Interviewer: Which surface of the target does the binder cover?

Designer: A mostly helical patch, with adjoining loop residues, on a winged helix-turn-helix transcriptional regulator from unclassified Candidatus Saccharibacteria. The binder is a nanobody. Every structure and binding outcome here is a prediction, with no measurement behind it.

Interviewer: The target sequence, possibly a single domain, is: MKDTLDNNIHWQAMTLFTHLKHDLVKFAEQHNLNLSQLQALLSLEPNHPIPMNRLSCMVGCDASYITGVVDKLLALQLITRQESEHDRRIKTIELTEAGVQFREHLIRALSDFSNDYFSAVISSKDTSPTLLDLMNEVAITRQNKLT

The starting nanobody is: QVQLVESGGGLVQAGDSLRLSCAASGRLSSDAAMAWFRQAPGKEREFVAAIRWSDGDTYYADSVRGRFTISKDNAKNTVNLRMNSLKSEDTAIYYCAAQEFFIESLVGNKLLYAYWGQGTQVTVSS

Structure prediction before any mutation:
């Protein structure tokens, strides 16, 4: 087995993830967002208000950081914040109509971005099944670690 | 990425006309919009006019509707603002701005504009 970094699958995978994260940060900046703000918008479903602490969990950040994310999205008029009908101490977050439109744009733009990255592999009969197997194995491994 | 450069500002008398131009370097998506904002001394930057890149639909602040006309030139990648019947209250620094994805209900929200020019001064003497 060759011992060069170019042929080391662990190094290649880490390099791919590093480059993808870098490009995702640039993508978010083109829309005047940071990565956490992008992730928060994508995590919100149309017509489905959620508590702020649930959004913090979905983004994977602490409560103090999510407040800044929510404040930016409120200023952009992409979300609303209001009291829960069941408990006035709970603040819920919901997409505005503009927020839904913006989110749908982001999803389309991310699909184009992903296709640019993987188009040759996705269209290849030789490598596409191997990539899918890898994705499935990673998903199973991650699911097992969550218990 | 997009860089914006304004030109055409200057000193004019009330009632005069003036034309501002904004050249964009780089590619604007079909979903984009370009806009003009202005900032008078001691005031916040306020929306003036916008044009949707895909179809050329235009949007105006109430204070300038009927006096100002925004237009675009796709070949030159430029946006123009024709300002007629200028008033002293139109005195401001005028900024060109652009956003990647236009939402009509939010056209005046400056926070949605990721790209800004350096500004050009328009002074209207009475």

Numbering sequentially along each chain, what touches what?

Designer: The nanobody's contacts come from its CDR3 loop. Its Phe101, Ile103 and Leu112 surround the target's Phe102, while its Leu106, Asn109 and Leu111 meet the target's stretch from Ala75 to Gln77. Its Glu100 rests against the target's Gln30, and its Ala114 against the target's Asn32.

Interviewer: Would a mutant with tyrosine in place of Leu112 be a stronger or a weaker candidate for binding?

Designer: Stronger, the prediction suggests, so it becomes the running best. The leucine lies against the target's Leu76 and Phe102, yet the tyrosine only grazes them. The binder's Ile103 gains contact with the target's Gln101, so the benefit may come from how the loop settles.

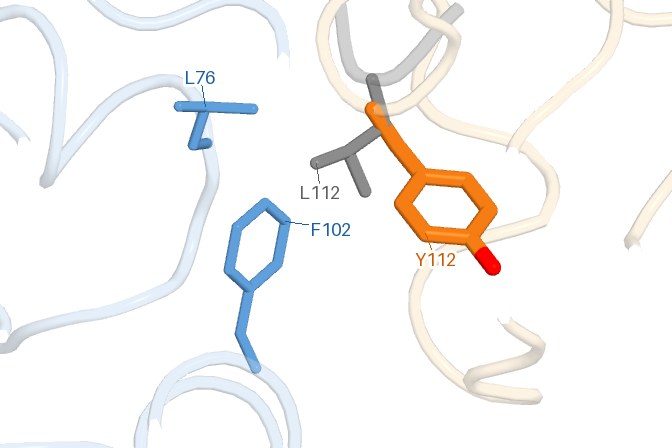
Tyrosine in place of Leu112 near the target's Leu76 and Phe102, with the old side chain gray, the new one orange and target residues blue. Here and below, any dashes link polar atoms that lie close in one sampled model; only those that persist from model to model count as bonds in the text.

Interviewer: Up, down or flat: how do valine in place of Asn109 and phenylalanine in place of Tyr112 together affect predicted binding?

Designer: Far down, with no reliable pose. Asn109 hydrogen-bonds to the target's Gln77 and the backbone of Ala75, which valine's side chain cannot do. That is a plausible cause, but position 112 loses its hydroxyl at the same time.

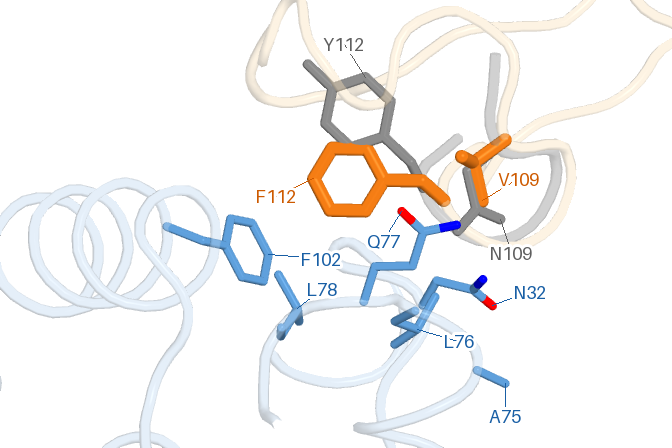
Valine at 109 and phenylalanine at 112, with the target's Ala75, Leu76, Gln77 and Phe102.

Interviewer: Does phenylalanine in place of Leu106 make this a better binder?

Designer: No, it is predicted to be a much worse one. The leucine fits against the target's Gln77 and Ala98, whereas the mutant finds no convincing position on the target. A broad, rigid ring may be too much for that space.

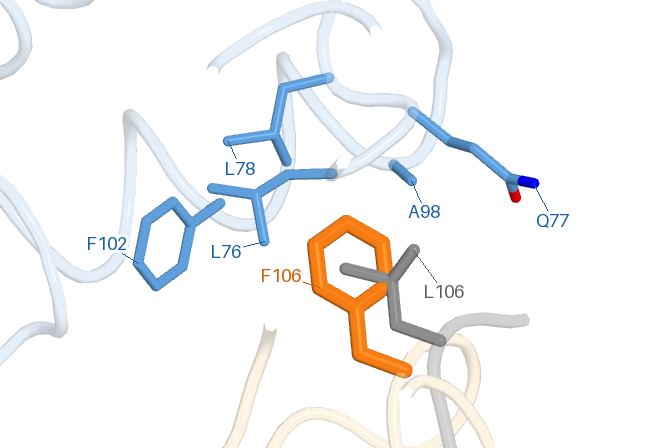
Phenylalanine in place of Leu106, with the target's Gln77, Ala98 and neighbors.

Interviewer: Do histidine in place of Ile103 and phenylalanine in place of Leu111 cost us anything?

Designer: Yes, a great deal of predicted binding, and the docking becomes uncertain. In the running best, Ile103 touches the target's Ala98, Gln101 and Phe102. Leu111 touches the target's Ala75 and Leu76, and its backbone hydrogen-bonds to Asn32. Either new ring could disturb that fit.

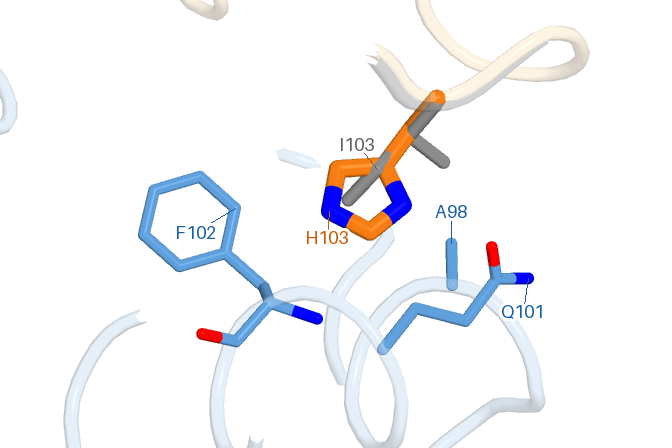
Histidine in place of Ile103, laid onto the earlier design's pose beside the target's Ala98, Gln101 and Phe102.

Interviewer: What do methionine in place of Leu106 and glutamate in place of Asn109 do to the strength of the complex?

Designer: They weaken it greatly in the model, leaving no dependable pose. Methionine is greasy like leucine but lacks its branch. Glutamate cannot ordinarily donate a hydrogen bond, as Asn109 presumably does to the target's Ala75 backbone. I can't separate their effects.

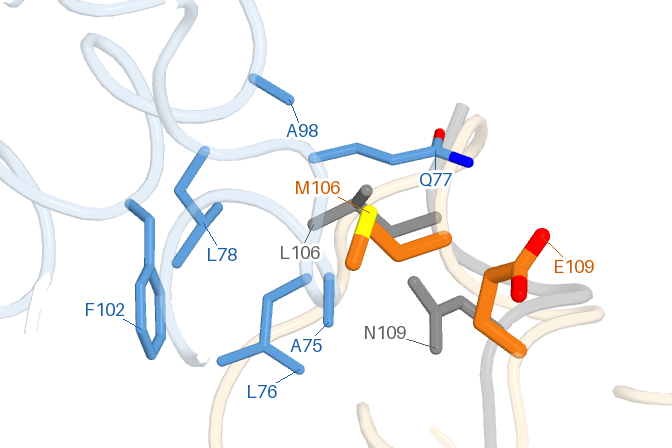
Methionine at 106 and glutamate at 109, with the target's Ala75, Gln77, Ala98 and neighbors.

Interviewer: Would histidine in place of Tyr113 give a stronger or a weaker candidate?

Designer: Weaker, by prediction. Both residues only brush the target's Asn32, and the binder's Tyr112 even gains packing against the target's Phe102. The contacts don't explain the decline; perhaps the larger ring helps support the loop.

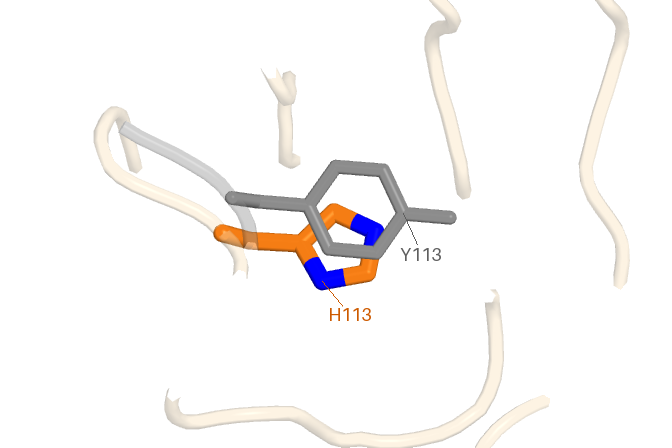
Histidine in place of Tyr113, with no target residue close enough to be drawn.

Interviewer: Up, down or flat for glutamine in place of Asn109?

Designer: Sharply down in the prediction, with no trustworthy binding arrangement. Glutamine keeps the amide and adds just one carbon. Since this replacement stands alone, it suggests that reaching the target's Ala75 backbone and Gln77 depends on asparagine's length as well as its chemistry.

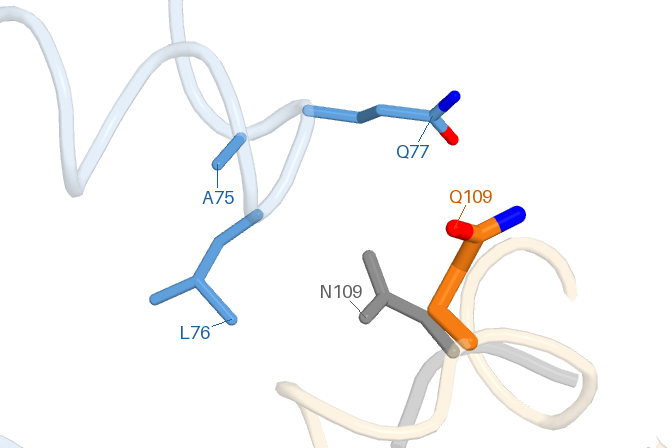
Glutamine in place of Asn109, with the target's Ala75, Leu76 and Gln77.

Interviewer: Do arginine in place of Gln99 and phenylalanine in place of Tyr115 make a better binder?

Designer: No, a far worse one is expected, and it cannot be placed with confidence. In the running best, Gln99 has no steady contact and Tyr115 only skims the target's Gln30. Lost contacts therefore explain little, though the added charge or missing hydroxyl might unsettle the loop.

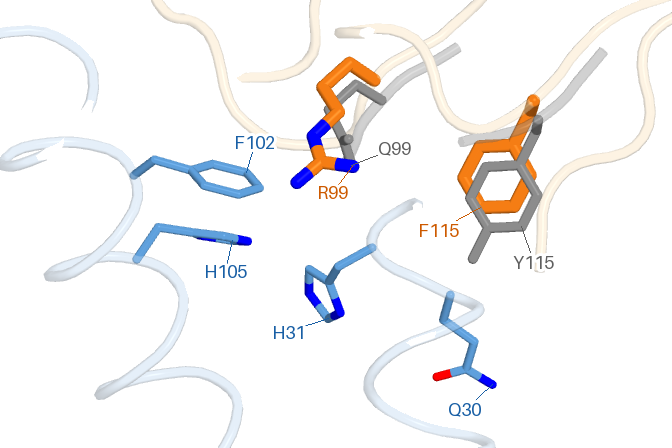
Arginine at 99 and phenylalanine at 115, with the target's Gln30, His31, Phe102 and His105.

Interviewer: Does lysine in place of Gln99, on its own, cost us anything?

Designer: Yes, predicted binding drops steeply, again without a credible pose. Both mutants at this position introduce a long, positive side chain, which I infer is poorly accommodated. A residue can matter even when it has no steady hold on the target.

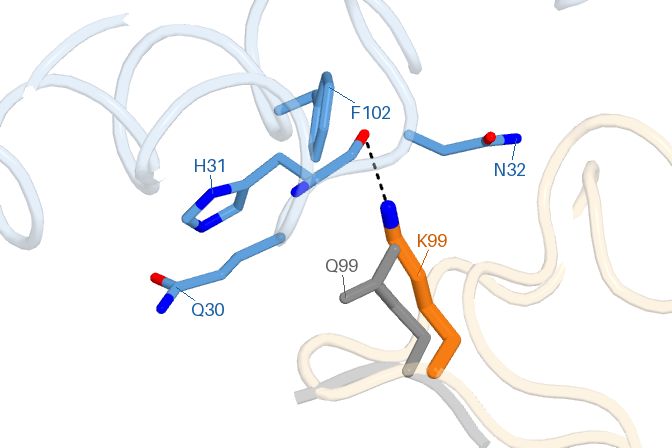
Lysine in place of Gln99, with the target's Gln30, His31, Asn32 and Phe102.

Interviewer: What does isoleucine in place of Leu106 do to the strength of the complex?

Designer: Nothing notable in the model, so the running best keeps leucine. Isoleucine meets the same target residues, Gln77 and Ala98. Elsewhere, the binder's Gln99 and Glu100 pick up the target's His31, while its Leu111 lets go of the target's Leu76. Position 106 seems to accept a branched aliphatic side chain of this size.

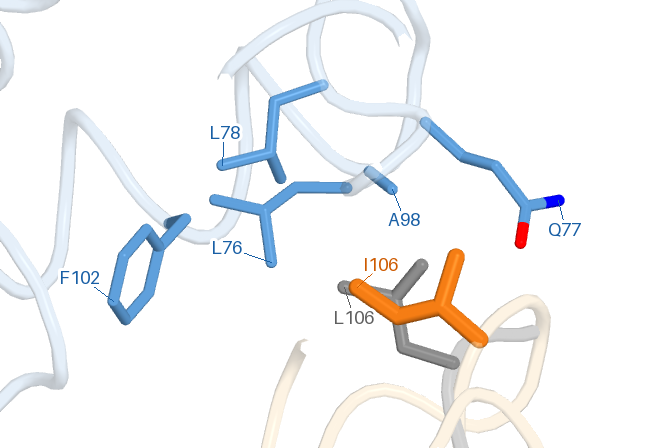
Isoleucine in place of Leu106, with the target's Gln77, Ala98 and neighbors.

Interviewer: With serine in place of Leu111 and histidine in place of Tyr113, is the candidate stronger or weaker?

Designer: Weaker, the calculation suggests. Serine loses the backbone hydrogen bond to the target's Asn32 and scarcely reaches Ala75 or Leu76. Histidine makes no lasting contact, although the binder's Tyr112 again settles against the target's Phe102. The histidine is unfavorable alone, so serine's share is unclear.

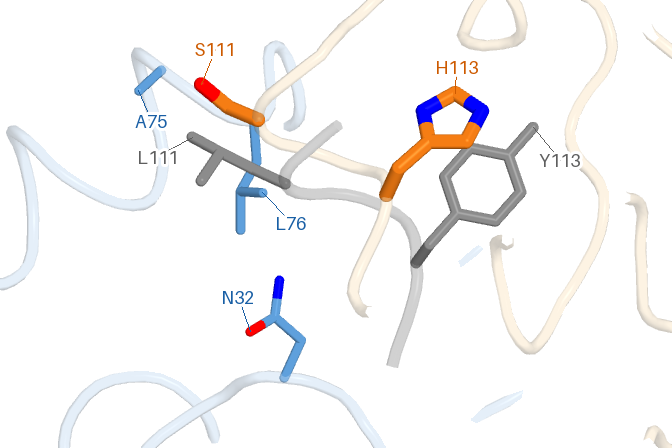
Serine at 111 and histidine at 113, with the target's Asn32, Ala75 and Leu76.

Interviewer: Up, down or flat for isoleucine in place of Leu111?

Designer: Down, as modelled. It keeps the backbone bond to the target's Asn32 and the contact with Leu76, but loses Ala75. The binder's Asn109 also loses its hydrogen bond to the target's Gln77, while Gln99 and Glu100 gain the target's His31. Branching next to the backbone may fit poorly here.

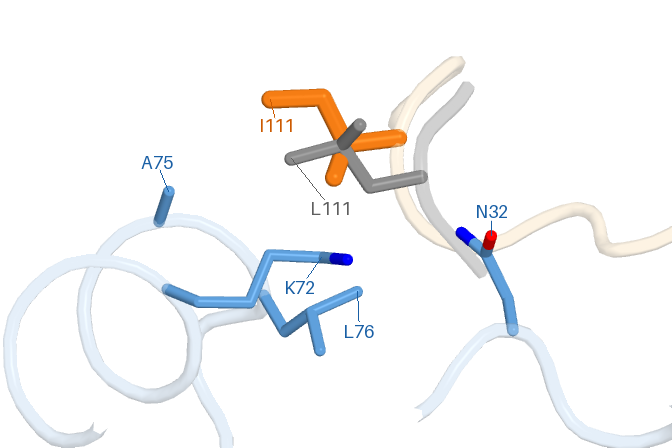
Isoleucine in place of Leu111, with the target's Asn32, Lys72, Ala75 and Leu76.

Interviewer: Do tryptophan in place of Phe101 and leucine in place of Ile103 make a better binder?

Designer: No, the prediction is far worse, with no well-defined pose. The binder's Phe101 lies against the target's Phe102 and His105, and its Ile103 shares that same Phe102. Both replacements stay hydrophobic, so shape probably matters, though either could be responsible.

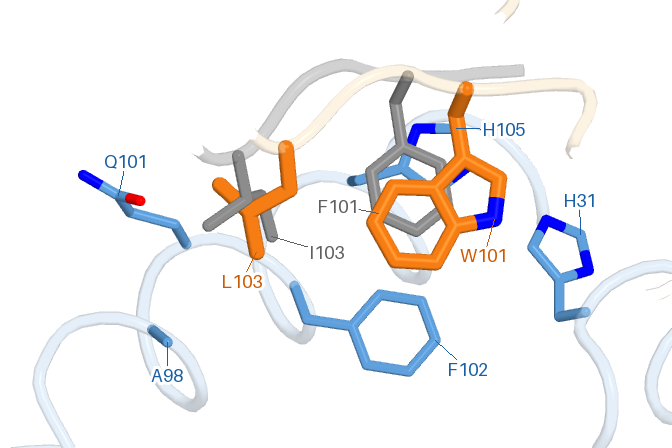
Tryptophan at 101 and leucine at 103, with the target's Ala98, Gln101, Phe102, His105 and His31.

Interviewer: Do glutamine in place of Ile103 and leucine in place of Tyr115 cost us anything?

Designer: Yes, a large loss is predicted. Glutamine touches the target's Ala98 and hydrogen-bonds to its backbone, but gives up Gln101 and Phe102. Leucine has no steady contact. The rest of the loop gains contacts with the target's His31 and Gln101, while losing Leu76 and the hydrogen bond to Gln77. New polar bonds may not repay lost hydrophobic packing, but neither replacement is isolated.

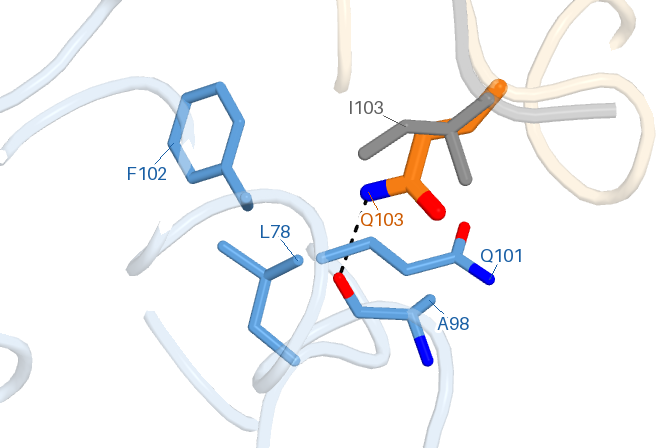
Glutamine in place of Ile103, with the target's Leu78, Ala98, Gln101 and Phe102.

Interviewer: What does arginine in place of Tyr113 do to the strength of the complex?

Designer: It weakens the modelled complex severely, leaving the pose unresolved. Tyrosine's faint contact with the target's Asn32 can hardly account for that. With histidine also unfavorable, I suspect the tyrosine helps shape the binder itself.

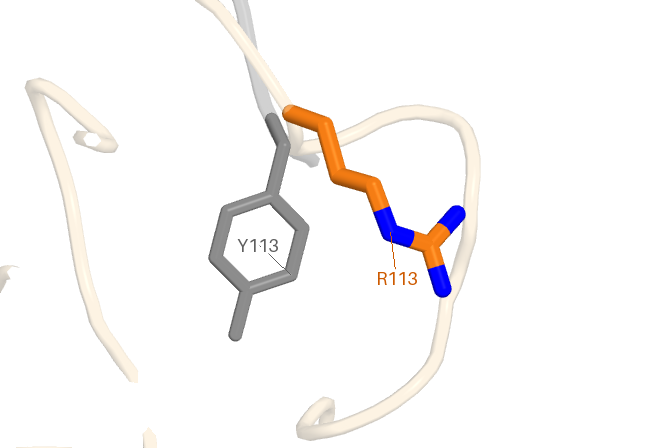
Arginine in place of Tyr113, with no target residue near enough to be drawn.

Interviewer: Would glutamate in place of Leu111 and glutamine in place of Tyr115 give a stronger or a weaker candidate?

Designer: Stronger, according to the prediction, and this mutant becomes the running best. Glutamate keeps the backbone bond to the target's Asn32 and the packing on Ala75, but releases Leu76. Gln115 has no steady contact. The binder's Gln99 now touches the target's His31 and Phe102 and hydrogen-bonds to the His31 backbone, while Asn109 loses its bond to the target's Gln77. The His31 contacts also appear in mutants that fare worse, so they aren't sufficient explanation, and neither replacement can take sole credit.

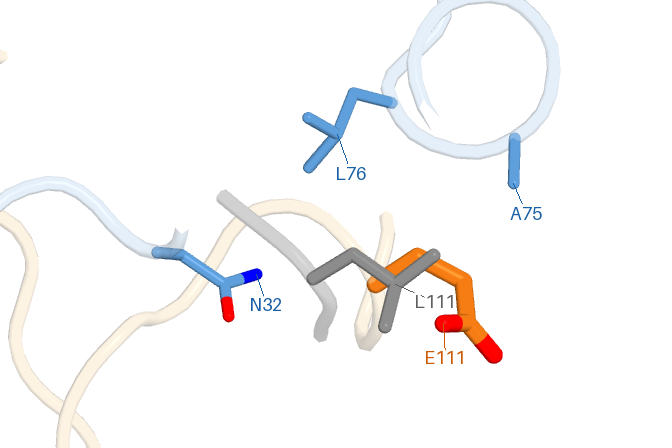
Glutamate in place of Leu111, with the target's Asn32, Ala75 and Leu76.

Interviewer: Which design is best overall?

Designer: That one, carrying Glu111, Tyr112 and Gln115. It is predicted to bind far better than the start, with moderate confidence in the interface.

Its sequence is: QVQLVESGGGLVQAGDSLRLSCAASGRLSSDAAMAWFRQAPGKEREFVAAIRWSDGDTYYADSVRGRFTISKDNAKNTVNLRMNSLKSEDTAIYYCAAQEFFIESLVGNKEYYAQWGQGTQVTVSS

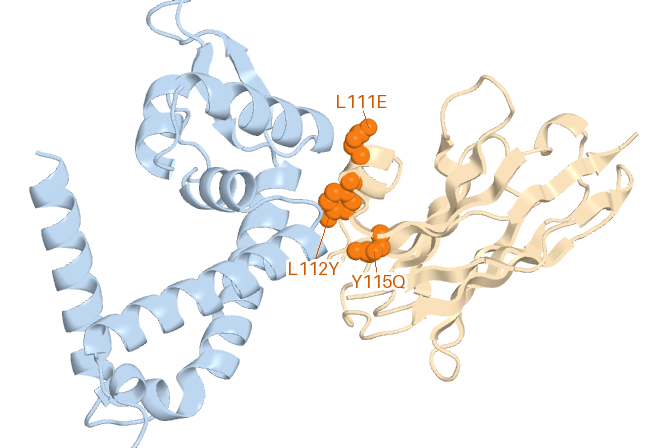
The whole final complex, with the target pale blue, the binder pale orange and side chains that differ from the start as orange spheres.

Interviewer: What does this target want from a binder?

Designer: The predictions favor hydrophobic cover for the target's Phe102, supplied by the binder's Phe101, Ile103 and Tyr112. They favor leucine or isoleucine at binder position 106, against the target's Gln77 and Ala98, and asparagine at 109, bonding to the target's Ala75 backbone.

At the target's His31 and Asn32, the favored design uses the binder's neutral Gln99 and backbone hydrogen bonds from positions 111 and 113. Position 111 need not be hydrophobic, since glutamate serves there, at least alongside Gln115.

The predictions argue against positive charge at binder position 99, an aromatic ring at 106, a longer side chain at 109, isoleucine at 111, and histidine or arginine at 113. They also favor leaving Phe101 and Ile103 alone, though that evidence comes only from paired replacements.